Researcher: The target is a PD(D/E)XK endonuclease domain-containing protein from Thermoactinomyces, possibly just one domain of it: MAQKTYGFQAQLKVGELGEETLDAFFAEKGYEIKNVTMKEQRRGIDRIFVKDGKEVNVEYKTDALTARTGNVFIETVSSNKSGAPGWAVKTQADYVVYYVPGYKQALLLKPEYLRSKIPYWLFEYRQRPVRNKGYMTFGIPVPWEVLKKDCQVLNIDVSVDEVDSVNEEAAVGEN

The starting binder is a 113-residue nanobody: EVQLVESGGGVVQPGGSLRLSCVASRIIVSEKSMAWYRQTPGNQRDWLATITSSGRRLYADSVKGRFTVSRDNAKNTVYLQMNSLRPEDTALYYCRDQPNGYWGQGTLVTVSS

Modelled complex:
């Protein structure tokens, strides 16, 4: 566990920053975020959004590499050792929000669309392994431009300003 | 239980400034994404700004450049500095522990000549 610090922590930070950005985006669109229970987490649900009394279950994915590769990684196998299915197969969310920070865009991916396309994509594109410690993950690199034709695209236009809050406290703390 | 107490609301002229405070108990604001919302009668609450646990500050387009979110970790308090206030900024302002859904009681801001 101690040997995973540098690469693992960088990947965790990318995911965390992506989730923060998406949360703000949907909040600006009028969605309230409801707490996710352990049951929902096991179904692959990261967020439950509420707007006008309607609930929408969402799984978040942030991929910092898509802007360089041009491809969305459609994960079909989470672990070849356990046989666990990838998120694209197992998700029970209403949408997967696939966020690409370099594009400032996200795709809304429906699970039924993914499952209908995966057999075709396995034929059309090559499935690629990703090596982890002790197991491999597999996914299909599907071109971003292909998915844009079939899926709703969100422009993630949230304004971000990072300032040291301690310095800000000192400047504002007069009263 | 978690409590969020907003204060600092009041009456101010257009172009004026106001600083809102949100004092939290039973949570640590530096470990949370803390957000500001506002609400006018008959409308849903509008998100304005978030300060995240990582220290990022995010703003709705309607307030970018005019409002600044910040925090004081020693006082477990989140702030909203509002500058260049307009009559349409008149609202009840809420603090929220996001995404966990805790709300404060609100503080009223009135911008009128």
């Amino acid at each position: 566990m101690a040997q995973k610090t540098y690469g693992f922590q960088a990947q965790l930070k990318v995911g965390e920053l992506g989730e923060e950005t998406l949360d703000a985006f949907f909040a600006e669109k009028g969605y309230e975020i409801k707490n996710v229970t352990m049951k929902e987490q096991r179904r692959g649900i990261d967020r439950i959004f509420v707007k006008d009394g309607k609930e929408v279950n969402v799984e978040y994915k942030t991929d910092a590499l898509t802007a360089r590769t041009g491809n969305v990684f459609i994960e079909t196998v989470s672990s070849n050792k356990s046989g666990a299915p990838g998120w694209a197969v197992k998700t029970q969310a209403d949408y997967v929000v696939y966020y690409v920070p370099g594009y400032k865009q996200a795709l809304l991916l429906k699970p039924e669309y993914l499952r209908s396309k995966i057999p075709y994509w396995l034929f059309e594109y090559r499935q690629r392994p990703v090596r982890n410690k002790g197991y491999m993950t597999f996914g299909i690199p599907v071109p971003w431009e292909v998915l844009k034709k079939d899926c709703q695209v969100l422009n993630i236009d949230v304004s971000v300003d990072e300032v040291d809050s301690v310095n800000e406290e000192a400047a504002v703390g007069e009263n | 239980e978690v409590q969020l107490v907003e204060s600092g609301g009041g009456v101010v002229q257009p172009g004026g400034s106001l600083r809102l405070s949100c004092v939290a108990s039973r949570i640590i604001v530096s470990e949370k994404s803390m957000a500001w919302y506002r609400q006018t009668p008959g409308n849903q609450r509008d998100w304005l700004a978030t300060i995240t646990s990582s220290g990022r500050r995010l703003y709705a387009d309607s307030v970018k450049g005019r409002f600044t979110v910040s925090r004081d970790n020693a006082k477990n308090t989140v702030y909203l500095q509002m500058n260049s206030l307009r009559p349409e900024d008149t609202a009840l302002y809420y603090c929220r522990d996001q995404p966990n859904g805790y709300w404060g009681q609100g503080t009223l801001v009135t911008v009128s000549s």

Where do they meet?

Modeller: Every structure and binding effect here is computed rather than measured. Numbering runs sequentially along each chain, not by an antibody scheme. The site is largely acidic, spanning the target's helix from L17 to E28, its stretch from E32 to N35, and its loop from V158 to V163. The binder's CDR2 and neighbouring framework lie against the helix and loop, while CDR3 reaches the target's I33 and N35.

Researcher: Identify the impact of N to D at binder position 100 on binding strength.

Modeller: Predicted binding strength decreases. In CDR3, N100 makes a backbone hydrogen bond to the target's N35, but the variant has no reliable pose. Aspartate is similar in shape to asparagine, so the added negative charge may be the difficulty on this acidic surface.

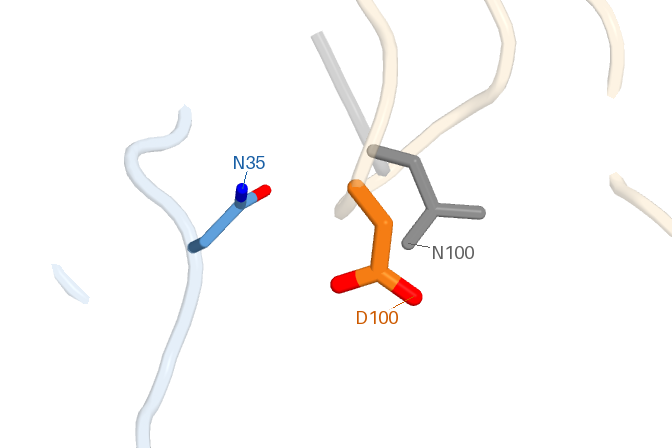
N to D at position 100 beside the target's N35, with the old side chain gray, the new one orange and target residues blue. These views use one predicted model apiece and draw its polar contacts as dashes; a bond that most other predictions lack is treated as absent in the text.

Researcher: Rate T to R at position 52 together with R to M at position 96.

Modeller: Very harmful, most likely, as no dependable complex is predicted. T52 in CDR2 hydrogen-bonds to and rests against the target's E20, and R96 in CDR3 hydrogen-bonds to the backbone of the target's I33. Arginine at 52 could be too bulky, and methionine cannot donate that bond at 96. Either could be responsible.

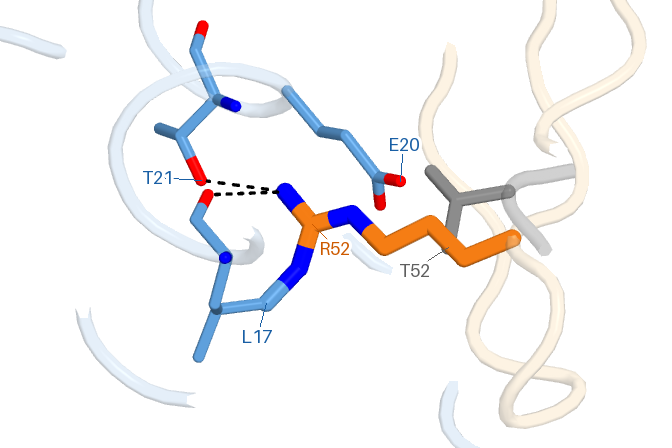
T to R at position 52, with the target's L17, E20 and T21.

Researcher: Imagine a variant differing from the parent sequence, our best so far, only by Q to E at position 98. How does its affinity compare?

Modeller: Much lower affinity is predicted. Q98 in CDR3 only grazes the target's I33, yet the variant cannot be placed with confidence. Charge repulsion is conceivable, but so faint a contact doesn't explain the loss.

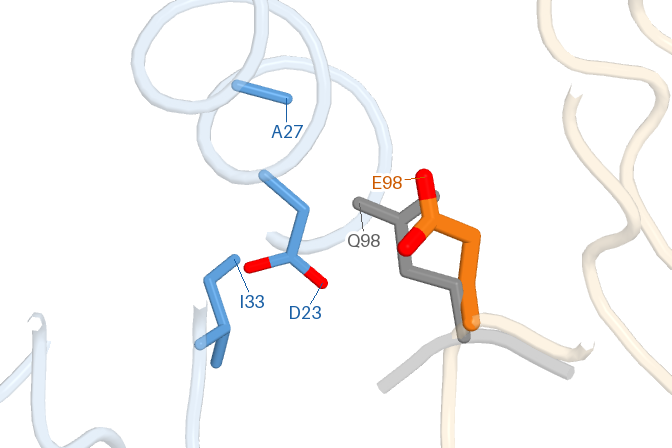
Q to E at position 98, with the target's D23, A27 and I33.

Researcher: How's binding affected by Q to V at position 98?

Modeller: Very negatively, in the prediction, and again the pose is uncertain. Valine is uncharged, so repulsion cannot account for both substitutions. Glutamine may instead support the shape of CDR3.

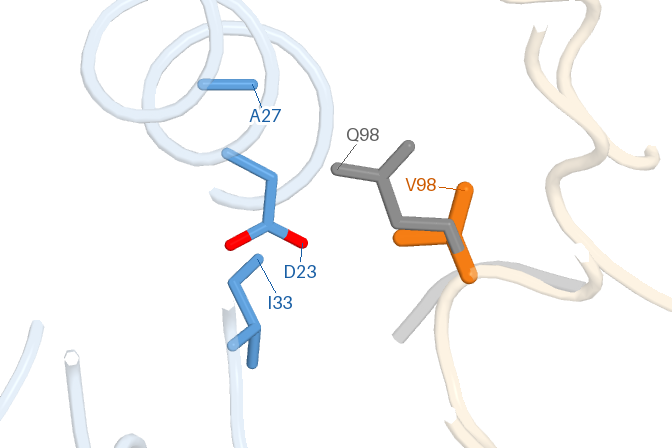
Q to V at position 98, laid onto the parent's pose, with the target's D23, A27 and I33.

Researcher: Does R to N at position 56, with Y to H at position 59, weaken the interaction?

Modeller: Yes, the modelled interaction weakens, with no trustworthy pose. In CDR2, R56 forms a salt bridge with the target's E20, hydrogen-bonds to its T21 and L17 backbone, and lies against its L17 and V160. Asparagine lacks that reach and charge. Y59 pairs backbone to backbone with the target's S159, which histidine could also do. That makes position 56 the likelier cause, though neither substitution is isolated.

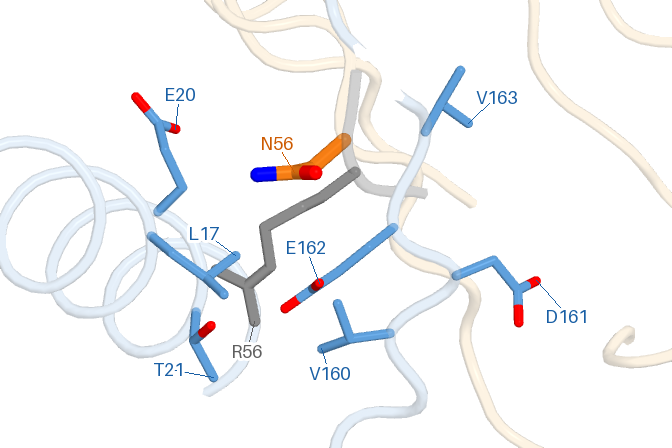
R to N at position 56, with the target's L17, E20, T21 and V160 to V163.

Researcher: Assume G to N at position 101 is introduced. Is binding predicted to drop?

Modeller: Yes, it's predicted to drop sharply. G101 in CDR3 just brushes the target's N35, and the variant has no clear placement. Glycine permits tight spaces and unusual backbone angles, either of which this loop may need.

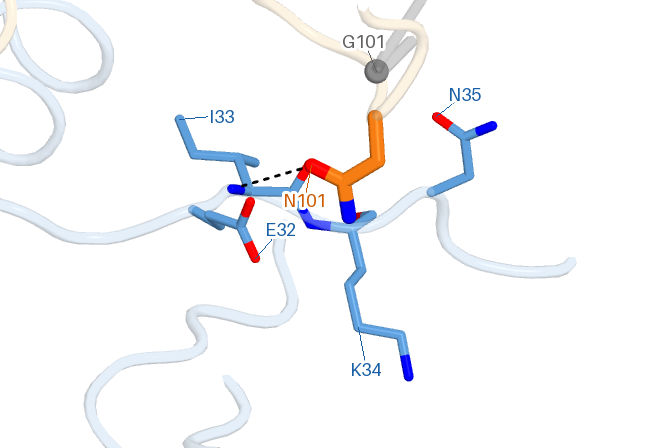
G to N at position 101, with the target's E32 to N35.

Researcher: What is the impact of N to G at position 100?

Modeller: Predicted binding strength is essentially unaffected, so the parent sequence stays. The backbone hydrogen bond to the target's N35 fades to a light touch. Elsewhere, the binder's R56 gains packing against the target's E20, while R57 loses its salt bridge to the target's D161. The asparagine side chain seems dispensable, which fits aspartate's problem being its charge.

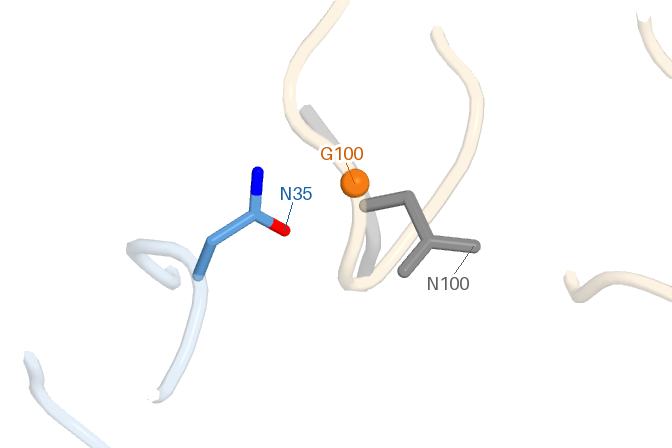
N to G at position 100, with the target's N35.

Researcher: Rate T to M at position 52 combined with G to L at position 101.

Modeller: Strongly harmful, by the prediction, with no settled pose. Methionine gives up the hydroxyl that bonds to the target's E20, and leucine adds bulk near the target's N35. Replacing G101 is already costly with asparagine, so the blame need not fall on position 52.

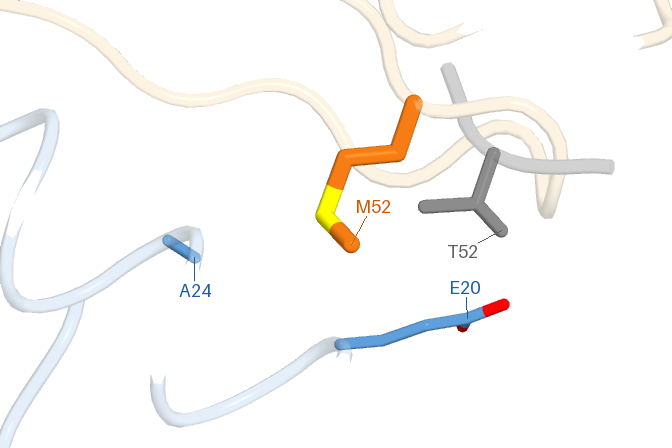
T to M at position 52, with the target's E20 and A24.

Researcher: Imagine the parent sequence with I to T at position 28 and T to F at position 52. How does affinity compare?

Modeller: Far lower affinity is expected, and the complex is poorly defined. The binder's I28, in CDR1, has no consistent target contact, whereas a ring at 52 might crowd the target's E20. An effect of position 28 on the nanobody's own structure remains possible.

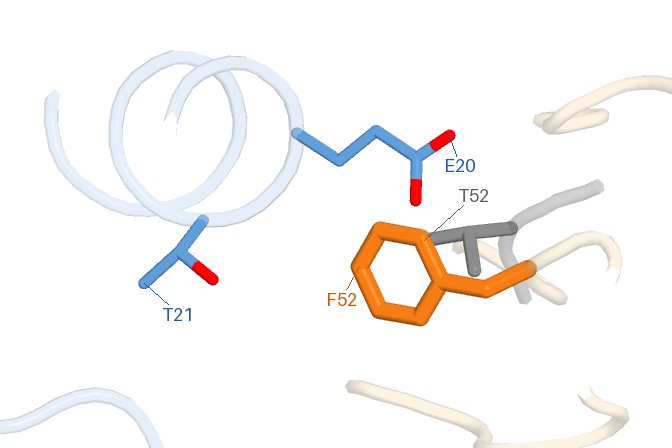
T to F at position 52, with the target's E20 and T21.

Researcher: How's binding affected by L to F at position 58?

Modeller: Very positively, as modelled, and this variant becomes the parent sequence. L58 in CDR2 sits against the target's A24, V158 and V160. Phenylalanine keeps those contacts and extends to the target's E20, T21 and S159, so its broad nonpolar ring probably fills the space between helix and loop better. The pose shifts, and the gain comes despite R56 losing its hydrogen bonds to the target's L17 and T21, and R57 its salt bridge to the target's D161.

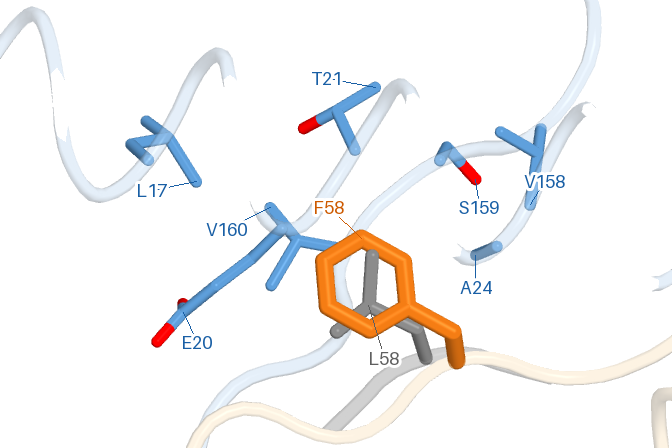
L to F at position 58, with the target's E20, T21, A24 and V158 to V160.

Researcher: Does R to F at position 96 weaken the interaction?

Modeller: Yes, the predicted interaction weakens greatly. In the shifted pose, R96 only skims the target's E32 and I33. Phenylalanine packs against that E32, while the binder's Y59 loses its packing on the target's D161. A positive charge plausibly suits the neighbourhood of a glutamate better than a nonpolar ring does, even without close contact.

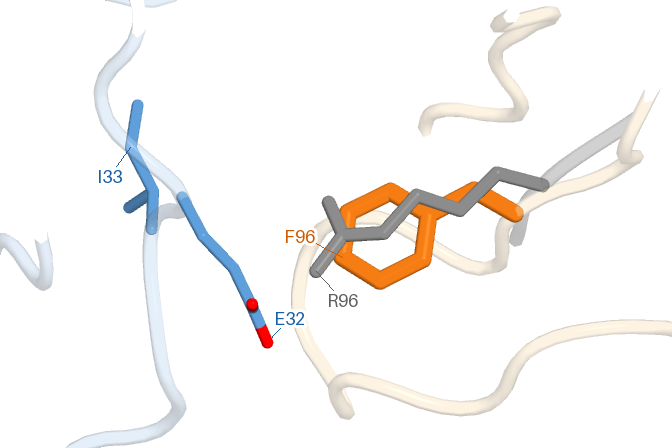
R to F at position 96, with the target's E32 and I33.

Researcher: Assume F to K at position 58. Is binding predicted to drop?

Modeller: Yes, it's predicted to drop steeply, leaving no reliable pose. Although the target is acidic, the ring lies against its nonpolar A24, V158 and V160. Burying a charge there is probably expensive.

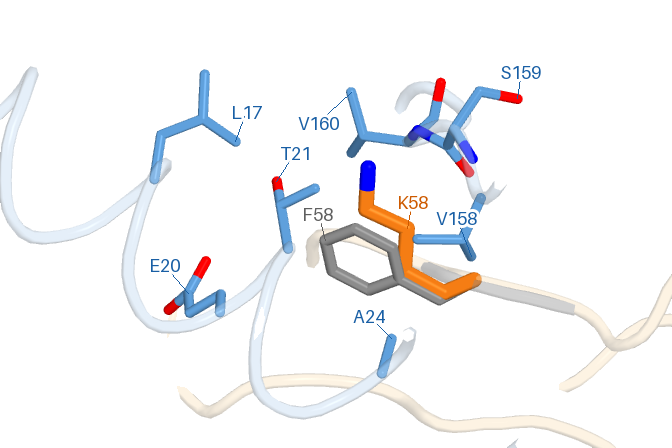
F to K at position 58, laid onto the parent's pose, with the target's E20, T21, A24 and V158 to V160.

Researcher: Identify the impact of F to D at position 58 with P to N at position 99.

Modeller: Computed binding strength decreases greatly, and the binder's placement is uncertain. Aspartate removes the ring and puts a negative charge near the target's E20. P99 in CDR3 has only glancing contact with the target's I33 and N35, so position 58 is the stronger suspect, though the effects aren't separated.

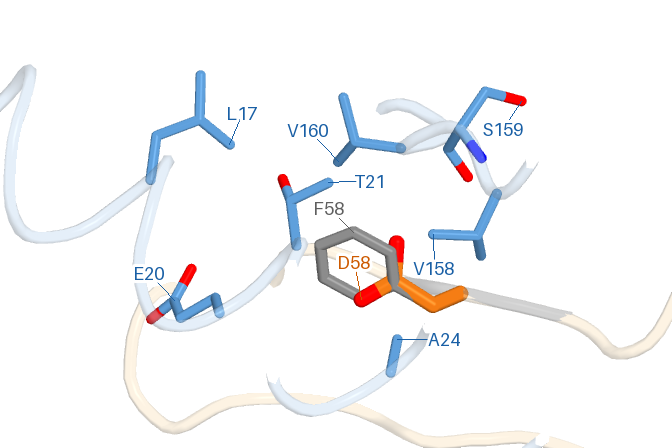
F to D at position 58, laid onto the parent's pose, with the target's E20, T21, A24 and V158 to V160.

Researcher: Rate F to Y at position 58.

Modeller: Very harmful, most likely, according to the prediction. Tyrosine retains most of the ring's packing and adds a hydrogen bond to the target's T21. However, it no longer packs against the target's S159, and the binder's Q44 loses its hydrogen bond to the target's D52. The new bond may not repay the cost of fitting a hydroxyl into a snug, largely nonpolar space.

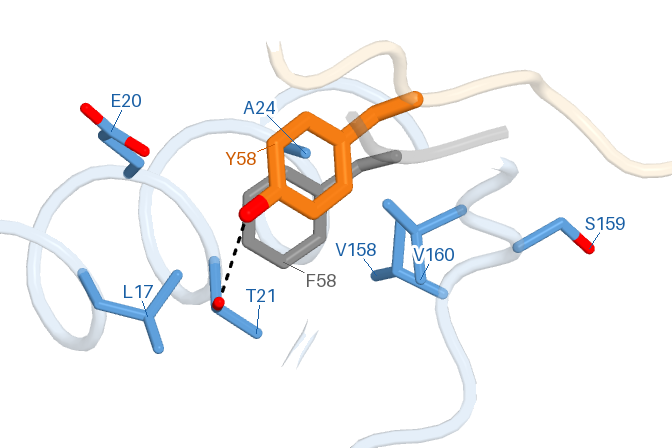
F to Y at position 58, with the target's E20, T21, A24 and V158 to V160.

Researcher: Imagine only P to K at position 99 is changed. How does affinity compare with the parent sequence?

Modeller: Higher affinity is predicted, and the substitution is carried forward. Proline's faint contacts with the target's I33 and N35 give way to a lysine near the target's R47, a like charge, which doesn't explain a gain. The pose shifts, with R57 regaining its salt bridge to the target's D161 as Y59 loses packing there. The benefit may come from that shift or from a more flexible CDR3.

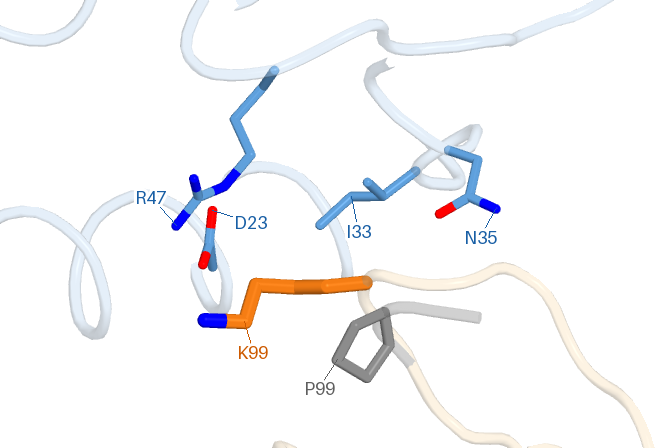
P to K at position 99, with the target's D23, I33, N35 and R47.

Researcher: How's binding affected by N to Q at position 100?

Modeller: It isn't, really, in the prediction, so the parent sequence keeps N100. Both residues merely brush the target's N35. The binder's R57 loses its packing and salt bridge with the target's D161, suggesting that these contribute little.

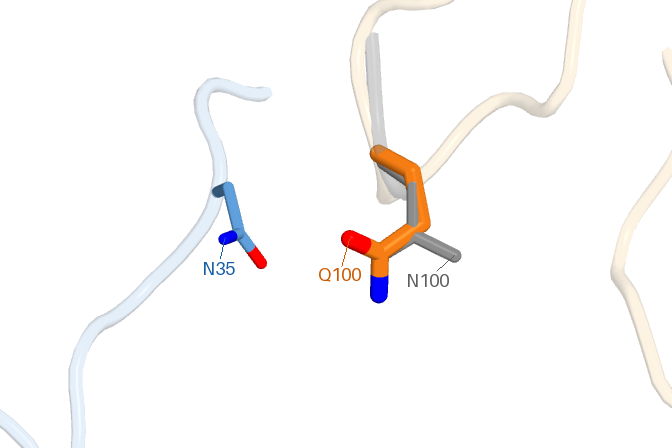
N to Q at position 100, with the target's N35.

Researcher: Does R to K at position 56, with F to Y at position 58, weaken the interaction?

Modeller: Yes, the computed interaction is far weaker. In the parent sequence, R56 forms salt bridges with the target's E16, E20 and E162. Lysine keeps only the last, though it still lies against the target's L17 and V160. Tyrosine again hydrogen-bonds to the target's T21, but loses packing on its E20 and S159 while gaining its V158. Since tyrosine alone is already very damaging, lysine's share is unknown.

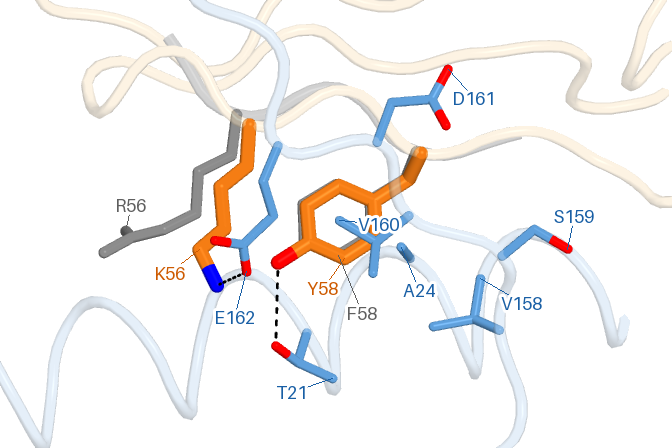
F to Y at position 58 and R to K at position 56, with the target's T21, A24 and V158 to E162.

Researcher: Assume T to A at position 52 and G to D at position 55 are introduced. Is binding predicted to drop?

Modeller: No, it's predicted to rise, and both CDR2 substitutions are kept. Alanine loses the hydrogen bond to the target's E20 but still rests against it. The pose shifts, and the binder's S53 and the backbone of S54 gain hydrogen bonds to that glutamate. R56 recovers its bond to the target's L17 backbone but loses its bridge to the target's E16, and R57 loses its packing and bridge with the target's D161. D55 only grazes the target's V163. A smaller residue at 52 may let CDR2 close around the glutamate, but neither substitution can take the credit alone.

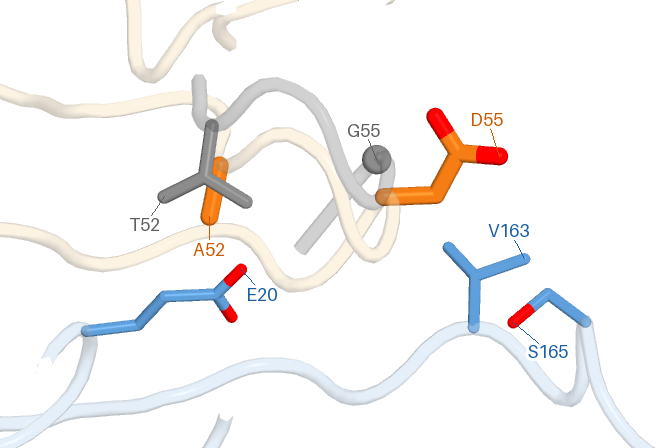
G to D at position 55 and T to A at position 52, with the target's E20, V163 and S165.

Researcher: Which design is best overall?

Modeller: The one carrying A52, D55, F58 and K99, which has a confidently modelled interface and far better predicted binding than the start: EVQLVESGGGVVQPGGSLRLSCVASRIIVSEKSMAWYRQTPGNQRDWLATIASSDRRFYADSVKGRFTVSRDNAKNTVYLQMNSLRPEDTALYYCRDQKNGYWGQGTLVTVSS

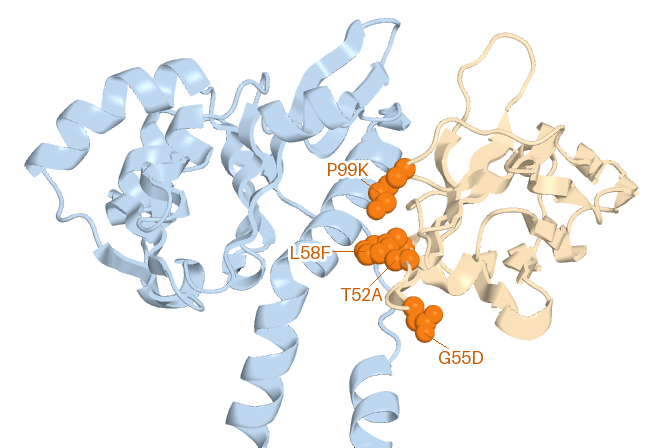
The final complex, with the target pale blue, the binder pale orange and side chains that differ from the start as orange spheres.

Researcher: What does this target want from a binder?

Modeller: The predictions favor an interface centred on CDR2. The clearest preference is phenylalanine at 58, between the target's helix and its loop around V160. Leucine there does much less, and lysine and even tyrosine are best avoided. Around the target's E20, the favored arrangement has serines at 53 and 54, arginine at 56 and a small residue at 52, although the serines are untested and the evidence at 52 and 56 comes from paired substitutions. The backbones of R57 and Y59 hold the target's D161 and S159, while framework W47 covers the helix.

In CDR3, the predictions favor keeping R96, Q98 and G101, however light their contacts look, with lysine at 99. Position 100 accepts asparagine, glycine or glutamine, but aspartate is disfavored. Overall, they favor a close fit at 58 and hydrogen-bond donors around the target's E20, and warn against bulk at 52 or 101 and buried polar groups at 58.